Q: The target is a TPM domain-containing protein from Bacteroidota: MIEDFLSPDEESEIVDAIATAENHTSGEIRVHLERKCKGDALDRAIKLFGKLKMHETRLNNGILIYVAVDDHKLAIFGDSGIHSLVGQSFWDEDIALMISHFKEGEYKKGIIEVVHRIGDKLHEHFPVDATDNPDELDNTISFGEGS

The starting antibody Fv is: VH: QVQLVQSGAEVKKPGSSVKVSCKASGGTFSSHAIGWVRQAPGQGLEWVGSVLPFLGTANYARKFQGRVTITADKSSNIAYMELTSLRFEDTAVYYCARLPWYADPFMFAYDWRAKPVWGQGTTVTVSS VL: QSALTQPPSASGSPGQSVTISCTGTYNDVAFLLFLSWYQQHAGKVPKLMIFEADKRPSGVPDRFSGSKSGNTASLTVSGLQAEDEADYYCSSAALSESLLVFGGGTKLTVL

In silico complex, binder last:
């Protein structure tokens, strides 16, 4: 089962990393894990983005990290607010570091690394303090089979 | 196992257009960028641009902006590169390549078990 | 301008080893992750010899090896043979530019 791919401790660490990153920005970060990707990984990520209601942020600044662990596919999709960053560096060495961890089977490390780096970039462009951006603790890792 | 098969050689006059096709067989096409690289006689390899076949999103090298259009038909697994207003210096072998990654300002995709795959090349000769 | 720097030529005698360098200006992890070496004989399509800086596809002889240190990758051809005479290109990805970059190529001559 894909839900057993990470240990409870690993899931908690990732959830904590997402919460920490989101505390300083109005942007939303979500991670979706599944075993296989039926079809195109970016198409799957875009559809999941809609299903997870990530397009409903006020500034259109949600980011979905999608991984198909058995198919060895990664997709990252950012909403239209991310487009305005014109970020030649938004998908640069930080992504490469995550990929290096994935190739060594270190998925938790890779996900946490990219979440921290995305969080820093979201803070730089969409800053907010905790008192101005209500933060709801929810399940920020979703699991599924590609369909 | 995947192979890229390109259309045949073309002889064109200056000012005309050429459209080169690249068909993928024996594997997946859709989650990878299809890039185009050219090589003029006696010269090195030069990036032209790419397309993400499923979304139709394309990126072009600055040198070719305005003269190149790169498209894909995901249902047939064929990518196309069209170059207009041909000049003598556009004489080259044009290669398509399937890349294990795609990146733009808001999207990234990577298949870390894949490796680059090249087509056999299409010679385009621009002469009067 | 090229983001990847290669020597324009290299040479060696049969049986010797030759090393060709490729130096990038990118972050060394990204540069090396996408780093490939291609062999091209005159009139032929480039052939992938090394990917991910030091990995060899099946069917490529083990006398072709890649190595890496910092933002420099190296292709070493050991036990040099006449058929190794070719042009050699490195390539990597400039992710922020959404493009593939190439070195200028190295002409390897077998003396």
């Amino acid at each position: 089962m894909i839900e057993d791919f990470l240990s409870p401790d690993e899931e908690s660490e990732i959830v904590d990393a997402i919460a920490t990153a989101e505390n300083h920005t109005s942007g939303e970060i979500r991670v979706h894990l599944e075993r296989k990707c039926k079809g195109d990984a970016l198409d799957r990520a875009i559809k999941l983005f809609g299903k997870l209601k990530m397009h409903e942020t006020r500034l259109n600044n949600g980011i979905l990290i999608y991984v198909a662990v058995d198919d060895h596919k990664l997709a990252i999709f950012g909403d239209s607010g991310i487009h305005s960053l014109v970020g030649q560096s938004f998908w640069d060495e930080d992504i490469a570091l995550m990929i290096s961890h994935f190739k060594e089977g270190e998925y938790k490390k890779g996900i946490i690394e990219v979440v921290h780096r995305i969080g820093d970039k979201l803070h730089e462009h969409f800053p907010v303090d905790a008192t101005d951006n209500p933060d709801e603790l929810d399940n920020t890792i979703s699991f599924g089979e590609g369909s | 196992q995947v192979q890229l098969v390109q259309s045949g050689a073309e002889v064109k006059k200056p000012g005309s257009s050429v459209k080169v096709s690249c068909k993928a067989s024996g594997g997946t096409f859709s989650s990878h960028a299809i890039g185009w690289v050219r090589q003029a006689p006696g010269q090195g390899l030069e990036w032209v641009g790419s397309v993400l076949p499923f979304l139709g999103t394309a990126n072009y090298a600055r040198k070719f902006q305005g003269r190149v259009t790169i498209t894909a038909d995901k249902s047939s697994n064929i990518a196309y590169m069209e170059l207009t207003s041909l000049r003598f210096e556009d004489t080259a072998v044009y290669y398509c390549a399937r890349l294990p990654w795609y990146a733009d300002p808001f999207m990234f995709a990577y298949d870390w078990r894949a490796k680059p795959v090249w087509g056999q090349g299409t010679t385009v000769t621009v002469s009067s | 301008q090229s983001a990847l720097t290669q020597p324009p030529s290299a040479s060696g005698s049969p049986g010797q080893s030759v090393t060709i360098s490729c130096t990038g200006t990118y972050n060394d992890v990204a540069f090396l992750l996408f780093l490939s070496w291609y062999q091209q004989h005159a009139g032929k399509v480039p052939k992938l010899m090394i990917f991910e800086a030091d990995k060899r596809p099946s069917g490529v002889p083990d006398r072709f090896s890649g190595s890496k240190s910092g933002n420099t990758a190296s292709l070493t051809v050991s036990g040099l043979q006449a058929e190794d005479e070719a042009d050699y290109y490195c390539s990597s990805a400039a992710l922020s530019e959404s493009l593939l970059v190439f070195g200028g190529g190295t002409k390897l001559t077998v003396l």

Where do they meet?

A: Structures and outcomes here are all inferred from computer predictions, not measured. H: and L: mark the heavy and light chains, each numbered sequentially; target residues have no prefix. CDR-H3 runs along the target's H72–G78 strand, pairing backbone to backbone and reaching the W91–K103 helical face, which the light chain also touches. CDR-H1 and CDR-H2 lie by D40–I46. This design is the first template.

Q: Should H:T57R/H:F106G go into affinity maturation?

A: No, predicted binding drops sharply. H:T57 has no stable contact, while H:F106 hydrogen-bonds to G78's backbone and rests on H83. The mutant cannot be placed reliably, so the cause is unclear.

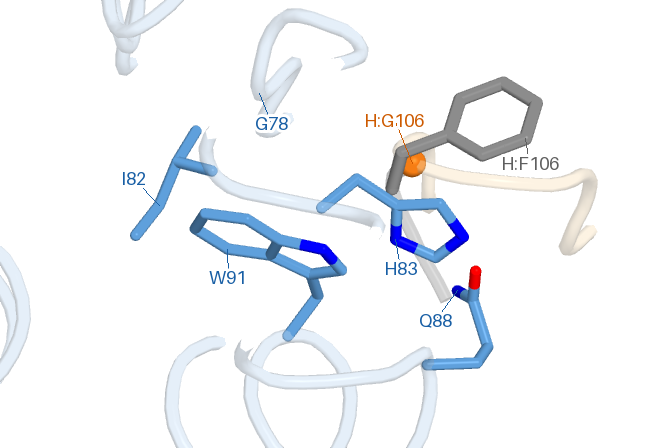
H:F106G near G78, H83 and W91, with the old side chain gray, the new orange and target residues blue. Dashes in these pictures mark polar contacts in a single prediction; some don't hold up in repeat predictions, and the text doesn't count them.

Q: Could H:M107F/L:V29L/L:E52W boost affinity?

A: No, it likely reduces it greatly. H:M107 lies against L42 and F77, L:V29 against A96 and L97, and L:E52 forms a salt bridge with K103. Added bulk or lost charge may matter, but no dependable pose emerges.

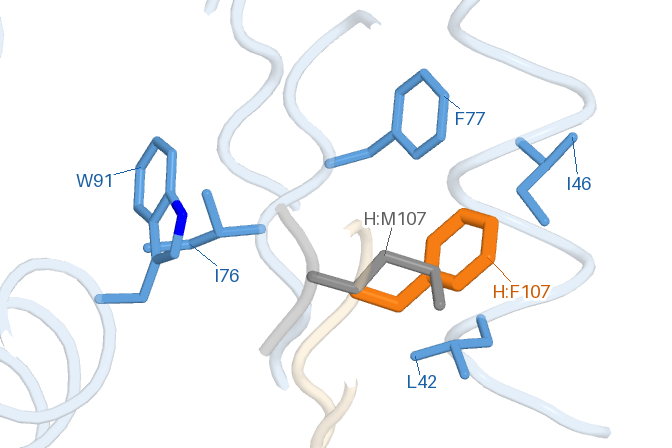
H:M107F near L42, I46 and F77.

Q: Is H:F106G/H:F108I/L:L33I/L:E97L likely to harm binding?

A: No, it is predicted to help, and becomes the template. H:G106 and H:I108 keep their backbone bonds to G78 and I76, so that pairing needs neither aromatic ring. H:I108 still touches W91 and I95, though not L74 or I99. L:I33 shifts to S100, and L:L97 contacts D92, which the glutamate did not. Credit cannot be divided.

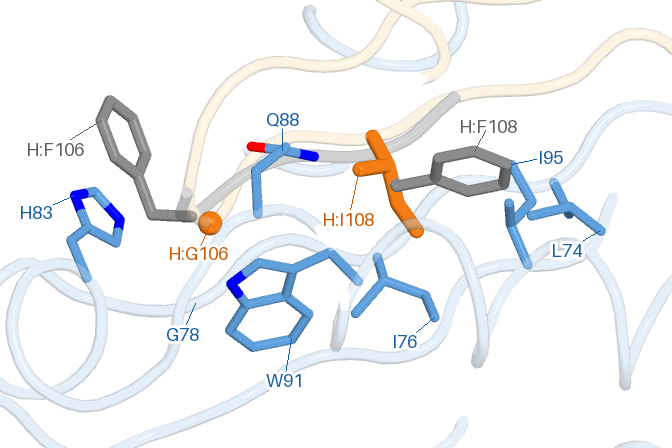
H:F108I/H:F106G near I76, G78, W91 and I95.

Q: Should H:D104L/H:A109P/L:S96A go forward?

A: No, modelled binding is far weaker, with no convincing pose. H:D104 and L:S96 only graze the target. H:A109 touches L42 from the paired stretch of CDR-H3, which proline might distort.

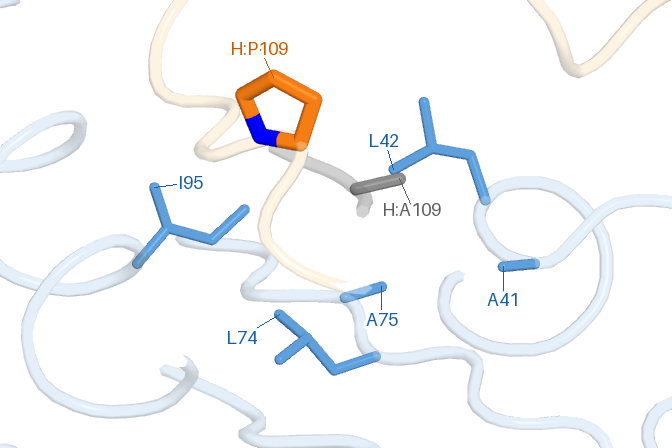
H:A109P overlaid on the template's pose, near L42 and A75.

Q: Could H:S30R/H:D111Q/L:E52D/L:L97R strengthen binding?

A: No, a large loss is predicted. H:R30 gains salt bridges to D40 and D43, and H:Q111 bonds to D71's backbone. But the shorter L:D52 loses the K103 salt bridge and L:R97 leaves D92, perhaps outweighing those gains.

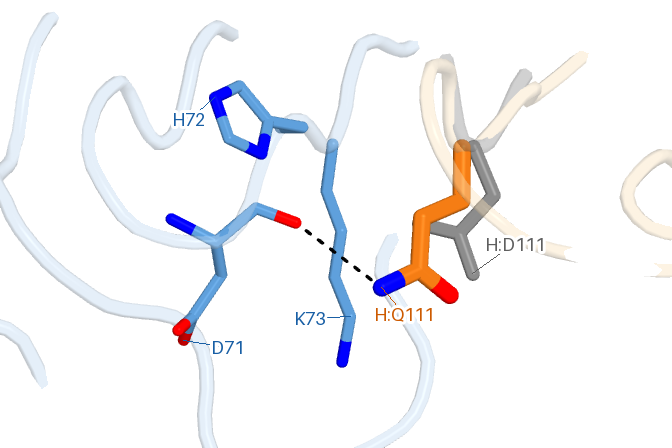
H:D111Q near D71, H72 and K73.

Q: Is H:T28S/H:M107K/L:K55S likely to be harmful?

A: No, likely beneficial; it is the new template. H:S28 lets go of G39 and D40, but H:K107 adds L42 and I46 to its F77 contact, presumably through its long hydrocarbon stem. L:S55, in CDR-L2, hydrogen-bonds to K103, replacing a lysine that may have repelled it.

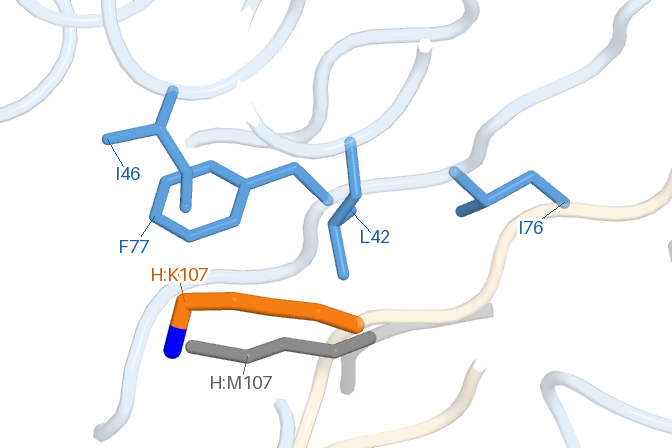
H:M107K near L42, I46 and F77.

Q: Does H:P105G/H:A109S/L:D54H merit inclusion?

A: No, it is expected to undermine binding badly. In the template, H:P105 skims H83 and Q88, H:A109 touches L42 and A75, and L:D54 pairs with K103's charge. A floppier loop or lost salt bridge could be responsible, but the mutant's pose is too uncertain to tell.

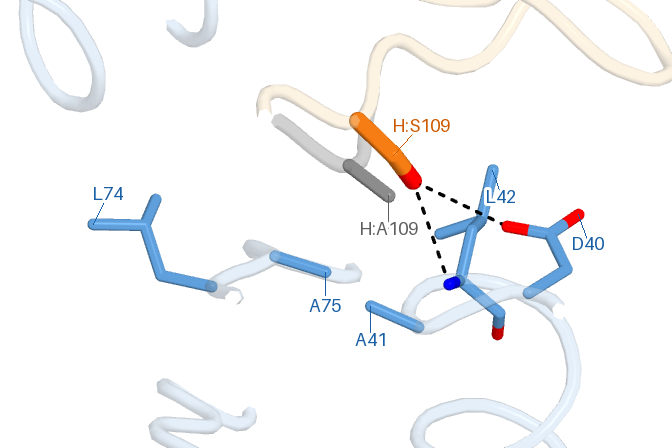
H:A109S near L42, L74 and A75.

Q: Could H:Y102A/H:P105E/H:Y110I/H:D111S raise affinity?

A: No, predicted binding stays level, so the template stands. H:A102 loses L42 and H:S111 loosens from K73, while H:E105 bonds to H83. H:I110 keeps the L74 backbone bond and the packing on I95 and I99, suggesting an aliphatic side chain can serve there.

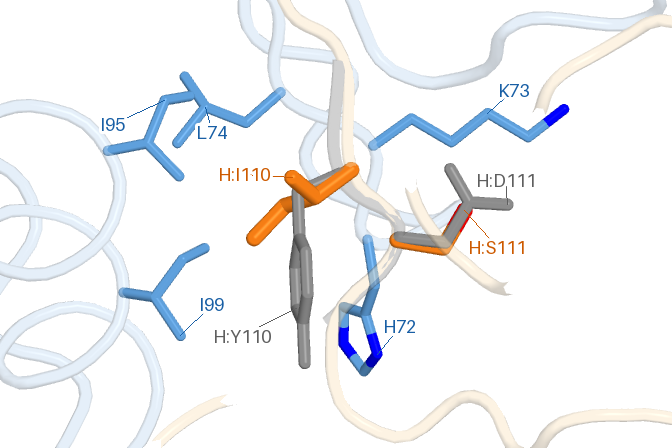
H:Y110I/H:D111S near K73, L74, I95 and I99.

Q: Would H:S31A/H:D104S/L:E52Q/L:L95F hurt?

A: Yes, the predicted harm is large. H:A31 lacks the hydroxyl that bonded to D40, and neutral L:Q52 touches K103 without a salt bridge. L:F95 nearly loses D92, while H:S104 remains peripheral. The polar losses plausibly contribute.

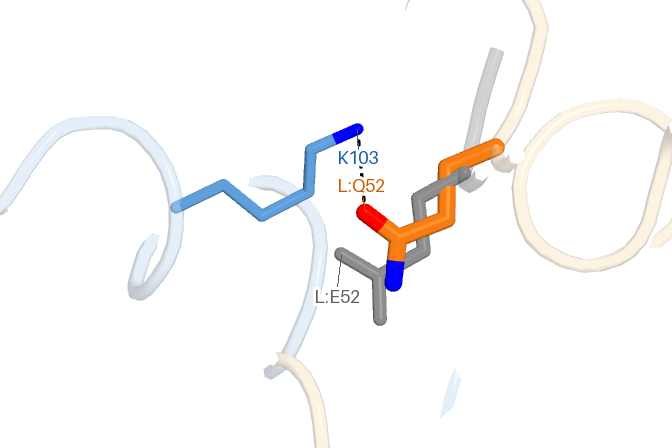
L:E52Q beside K103.

Q: Should H:P105R/L:F34T/L:F51L/L:S96M be kept?

A: No, computed binding is much worse. H:R105 reaches H83 and L:M96 reaches W91, but the latter sacrifices serine's side-chain bond to D92. Small L:T34 loses I95 and A96, probably leaving that greasy surface less covered. Framework position L:51 has no stable contact either way.

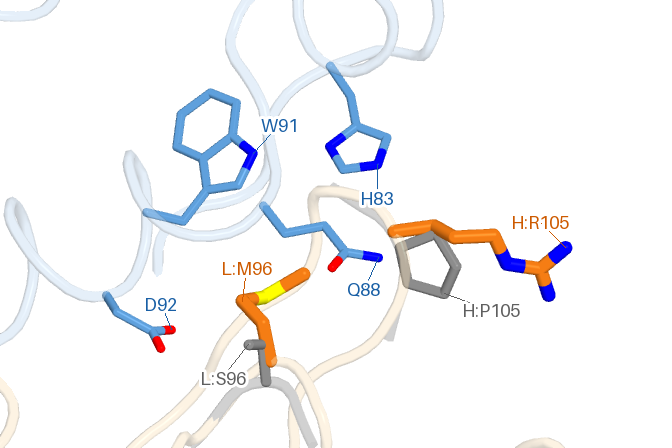
L:S96M/H:P105R near H83, Q88, W91 and D92.

Q: Could H:S30Y/H:K107R/H:Y110W/L:S96G tighten binding?

A: No, it likely weakens it greatly. H:Y30 settles against D40, and H:R107 keeps lysine's partners. However, H:W110 loses I95, and L:G96 gives up Q88 and the side-chain bond to D92, either of which could be costly.

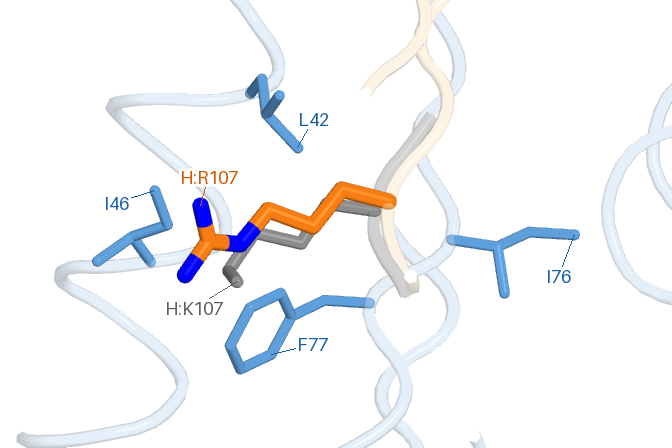
H:K107R near L42, I46 and F77.

Q: Is H:F54K/H:A109S likely to do damage?

A: No, binding is predicted to improve, making this the template. H:F54 only brushed D43, whereas H:K54 forms salt bridges with both D40 and D43. That charge match is the likelier source of the gain, since H:S109 keeps A75 but loses L42. Serine there is evidently tolerable, despite its earlier appearance in a weaker mutant.

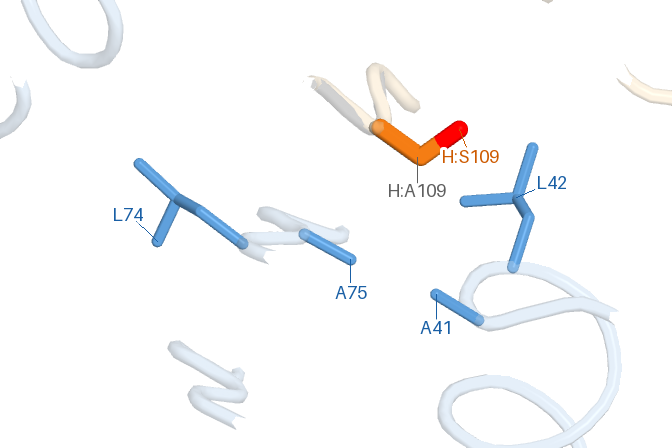
H:A109S near A41, L42 and A75.

Q: Should H:D104N/H:K107S/L:A30L/L:L95F advance?

A: No, predicted binding falls steeply. H:N104 and H:S107 gain backbone bonds to Q88, and L:L30 stays on E93. Yet the short serine misses I46, and L:F95 loses leucine's hold on D92 and I95, so poorer packing may be the cause.

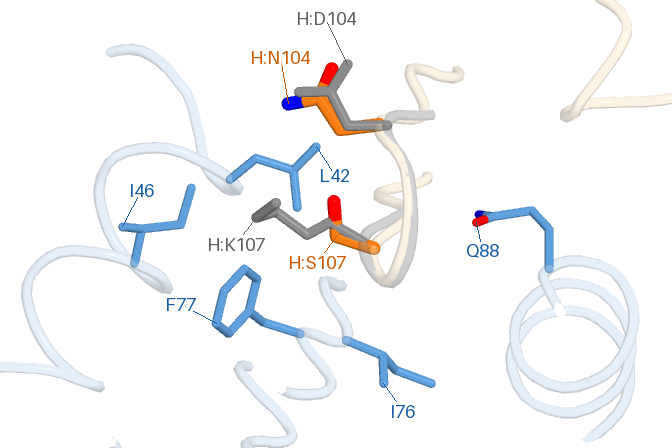
H:K107S/H:D104N near L42, I46, F77 and Q88.

Q: Could L:A30R/L:A94D improve affinity?

A: No, it likely stays level, and the template remains. L:R30 adds a salt bridge to D92, but L:D94 puts a negative charge near that same aspartate, and neighbouring L:L95 loses its contacts. The effects may cancel.

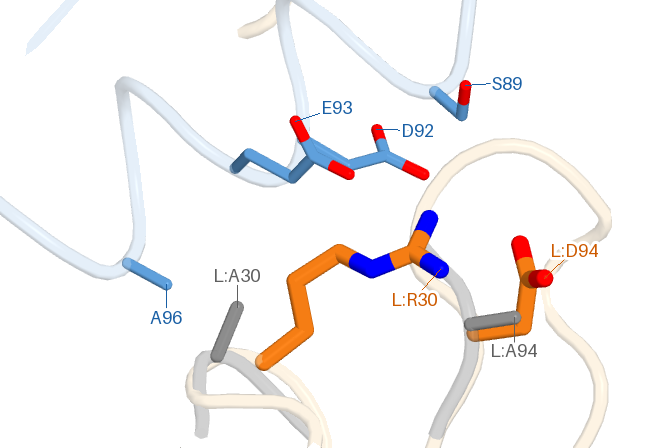
L:A30R/L:A94D near D92, E93 and A96.

Q: Is H:K107M/H:R113G/L:D28N/L:I33T likely to be harmful?

A: No, likely neutral, and it is not adopted. H:M107 touches L42, I46 and F77 just as lysine does, suggesting reach matters more than charge. H:G113 loses H72 and K103, L:N28 removes a like charge near E93, and L:T33 trades S100 for I99.

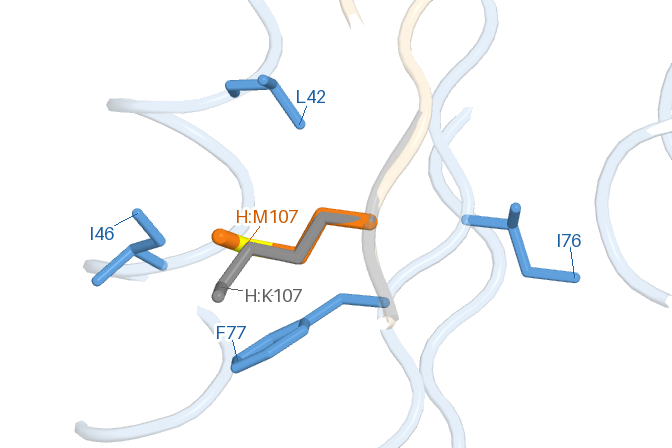
H:K107M near L42, I46 and F77.

Q: Is H:P105H/H:W112N worth pursuing?

A: No, modelled binding collapses, leaving no trustworthy pose. H:P105 hardly touches H83, but H:W112 nestles among V67, H72, K73, L74, I99, F102 and Y107. Small, polar asparagine probably cannot fill that pocket, though it is not tested alone.

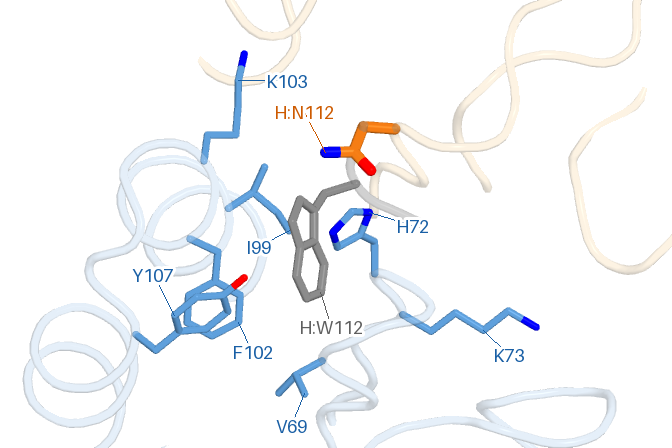
H:W112N overlaid on the template's pose, near H72, I99, F102 and Y107.

Q: Could H:I108E/H:Y110S/L:E52G enhance binding?

A: No, a severe loss is predicted, without a credible pose. The mutations put charge where H:I108 meets W91, D92 and I95, strip H:Y110's cover from I95 and I99, and remove L:E52's salt bridge to K103. Each could hurt.

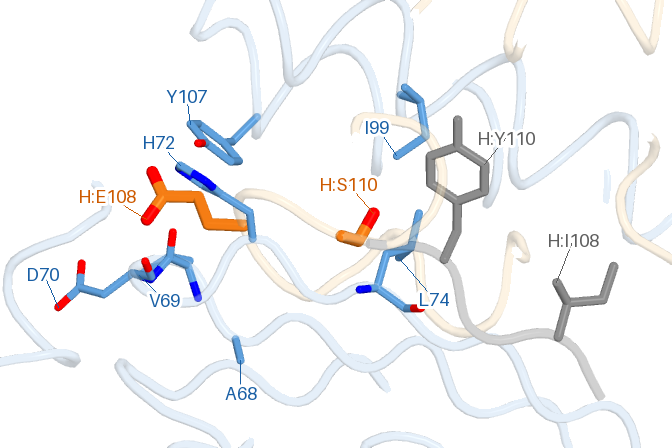
H:I108E/H:Y110S overlaid on the template's pose, near L74 and I99.

Q: Which design comes out best?

A: The template carrying H:T28S/H:F54K/H:F106G/H:M107K/H:F108I/H:A109S/L:L33I/L:K55S/L:E97L, which has a confidently modelled interface and is predicted to bind far better than the start: VH: QVQLVQSGAEVKKPGSSVKVSCKASGGSFSSHAIGWVRQAPGQGLEWVGSVLPKLGTANYARKFQGRVTITADKSSNIAYMELTSLRFEDTAVYYCARLPWYADPGKISYDWRAKPVWGQGTTVTVSS VL: QSALTQPPSASGSPGQSVTISCTGTYNDVAFLIFLSWYQQHAGKVPKLMIFEADSRPSGVPDRFSGSKSGNTASLTVSGLQAEDEADYYCSSAALSLSLLVFGGGTKLTVL

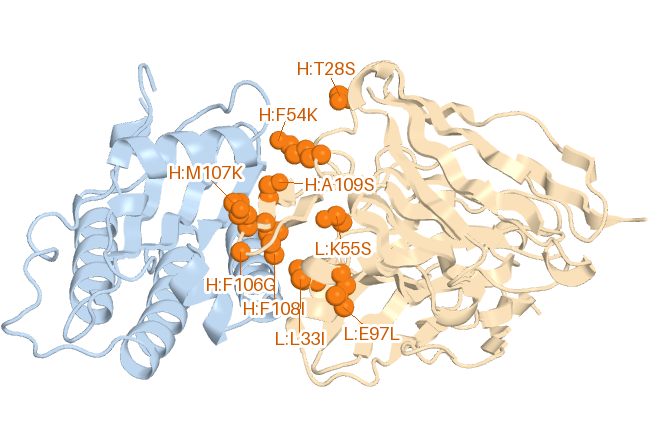
The final complex, with the target pale blue, the binder pale orange and changed side chains as orange spheres.

Q: What does this target want from a binder?

A: The predictions favor a CDR-H3 whose backbone pairs with G78, I76, L74 and H72 through H:106, H:108, H:110 and H:112. Glycine suffices at H:106. Hydrophobic side chains suit H:108, H:110 and L:F34 against the helix around I95, tryptophan suits the H:112 pocket, and lysine or methionine at H:107 spans L42, I46 and F77.

Around that core, they favor lysine at H:54 for D40 and D43, glutamate at L:52 and aspartate at L:54 for K103, and serines at H:31, L:55 and L:96 for hydrogen bonds to D40, K103 and D92.

They disfavor proline in the paired strand, polar replacements in the hydrophobic core, phenylalanine at L:95 and losing the K103 salt bridges. Since the mutations always come in groups, each single-position preference remains an inference.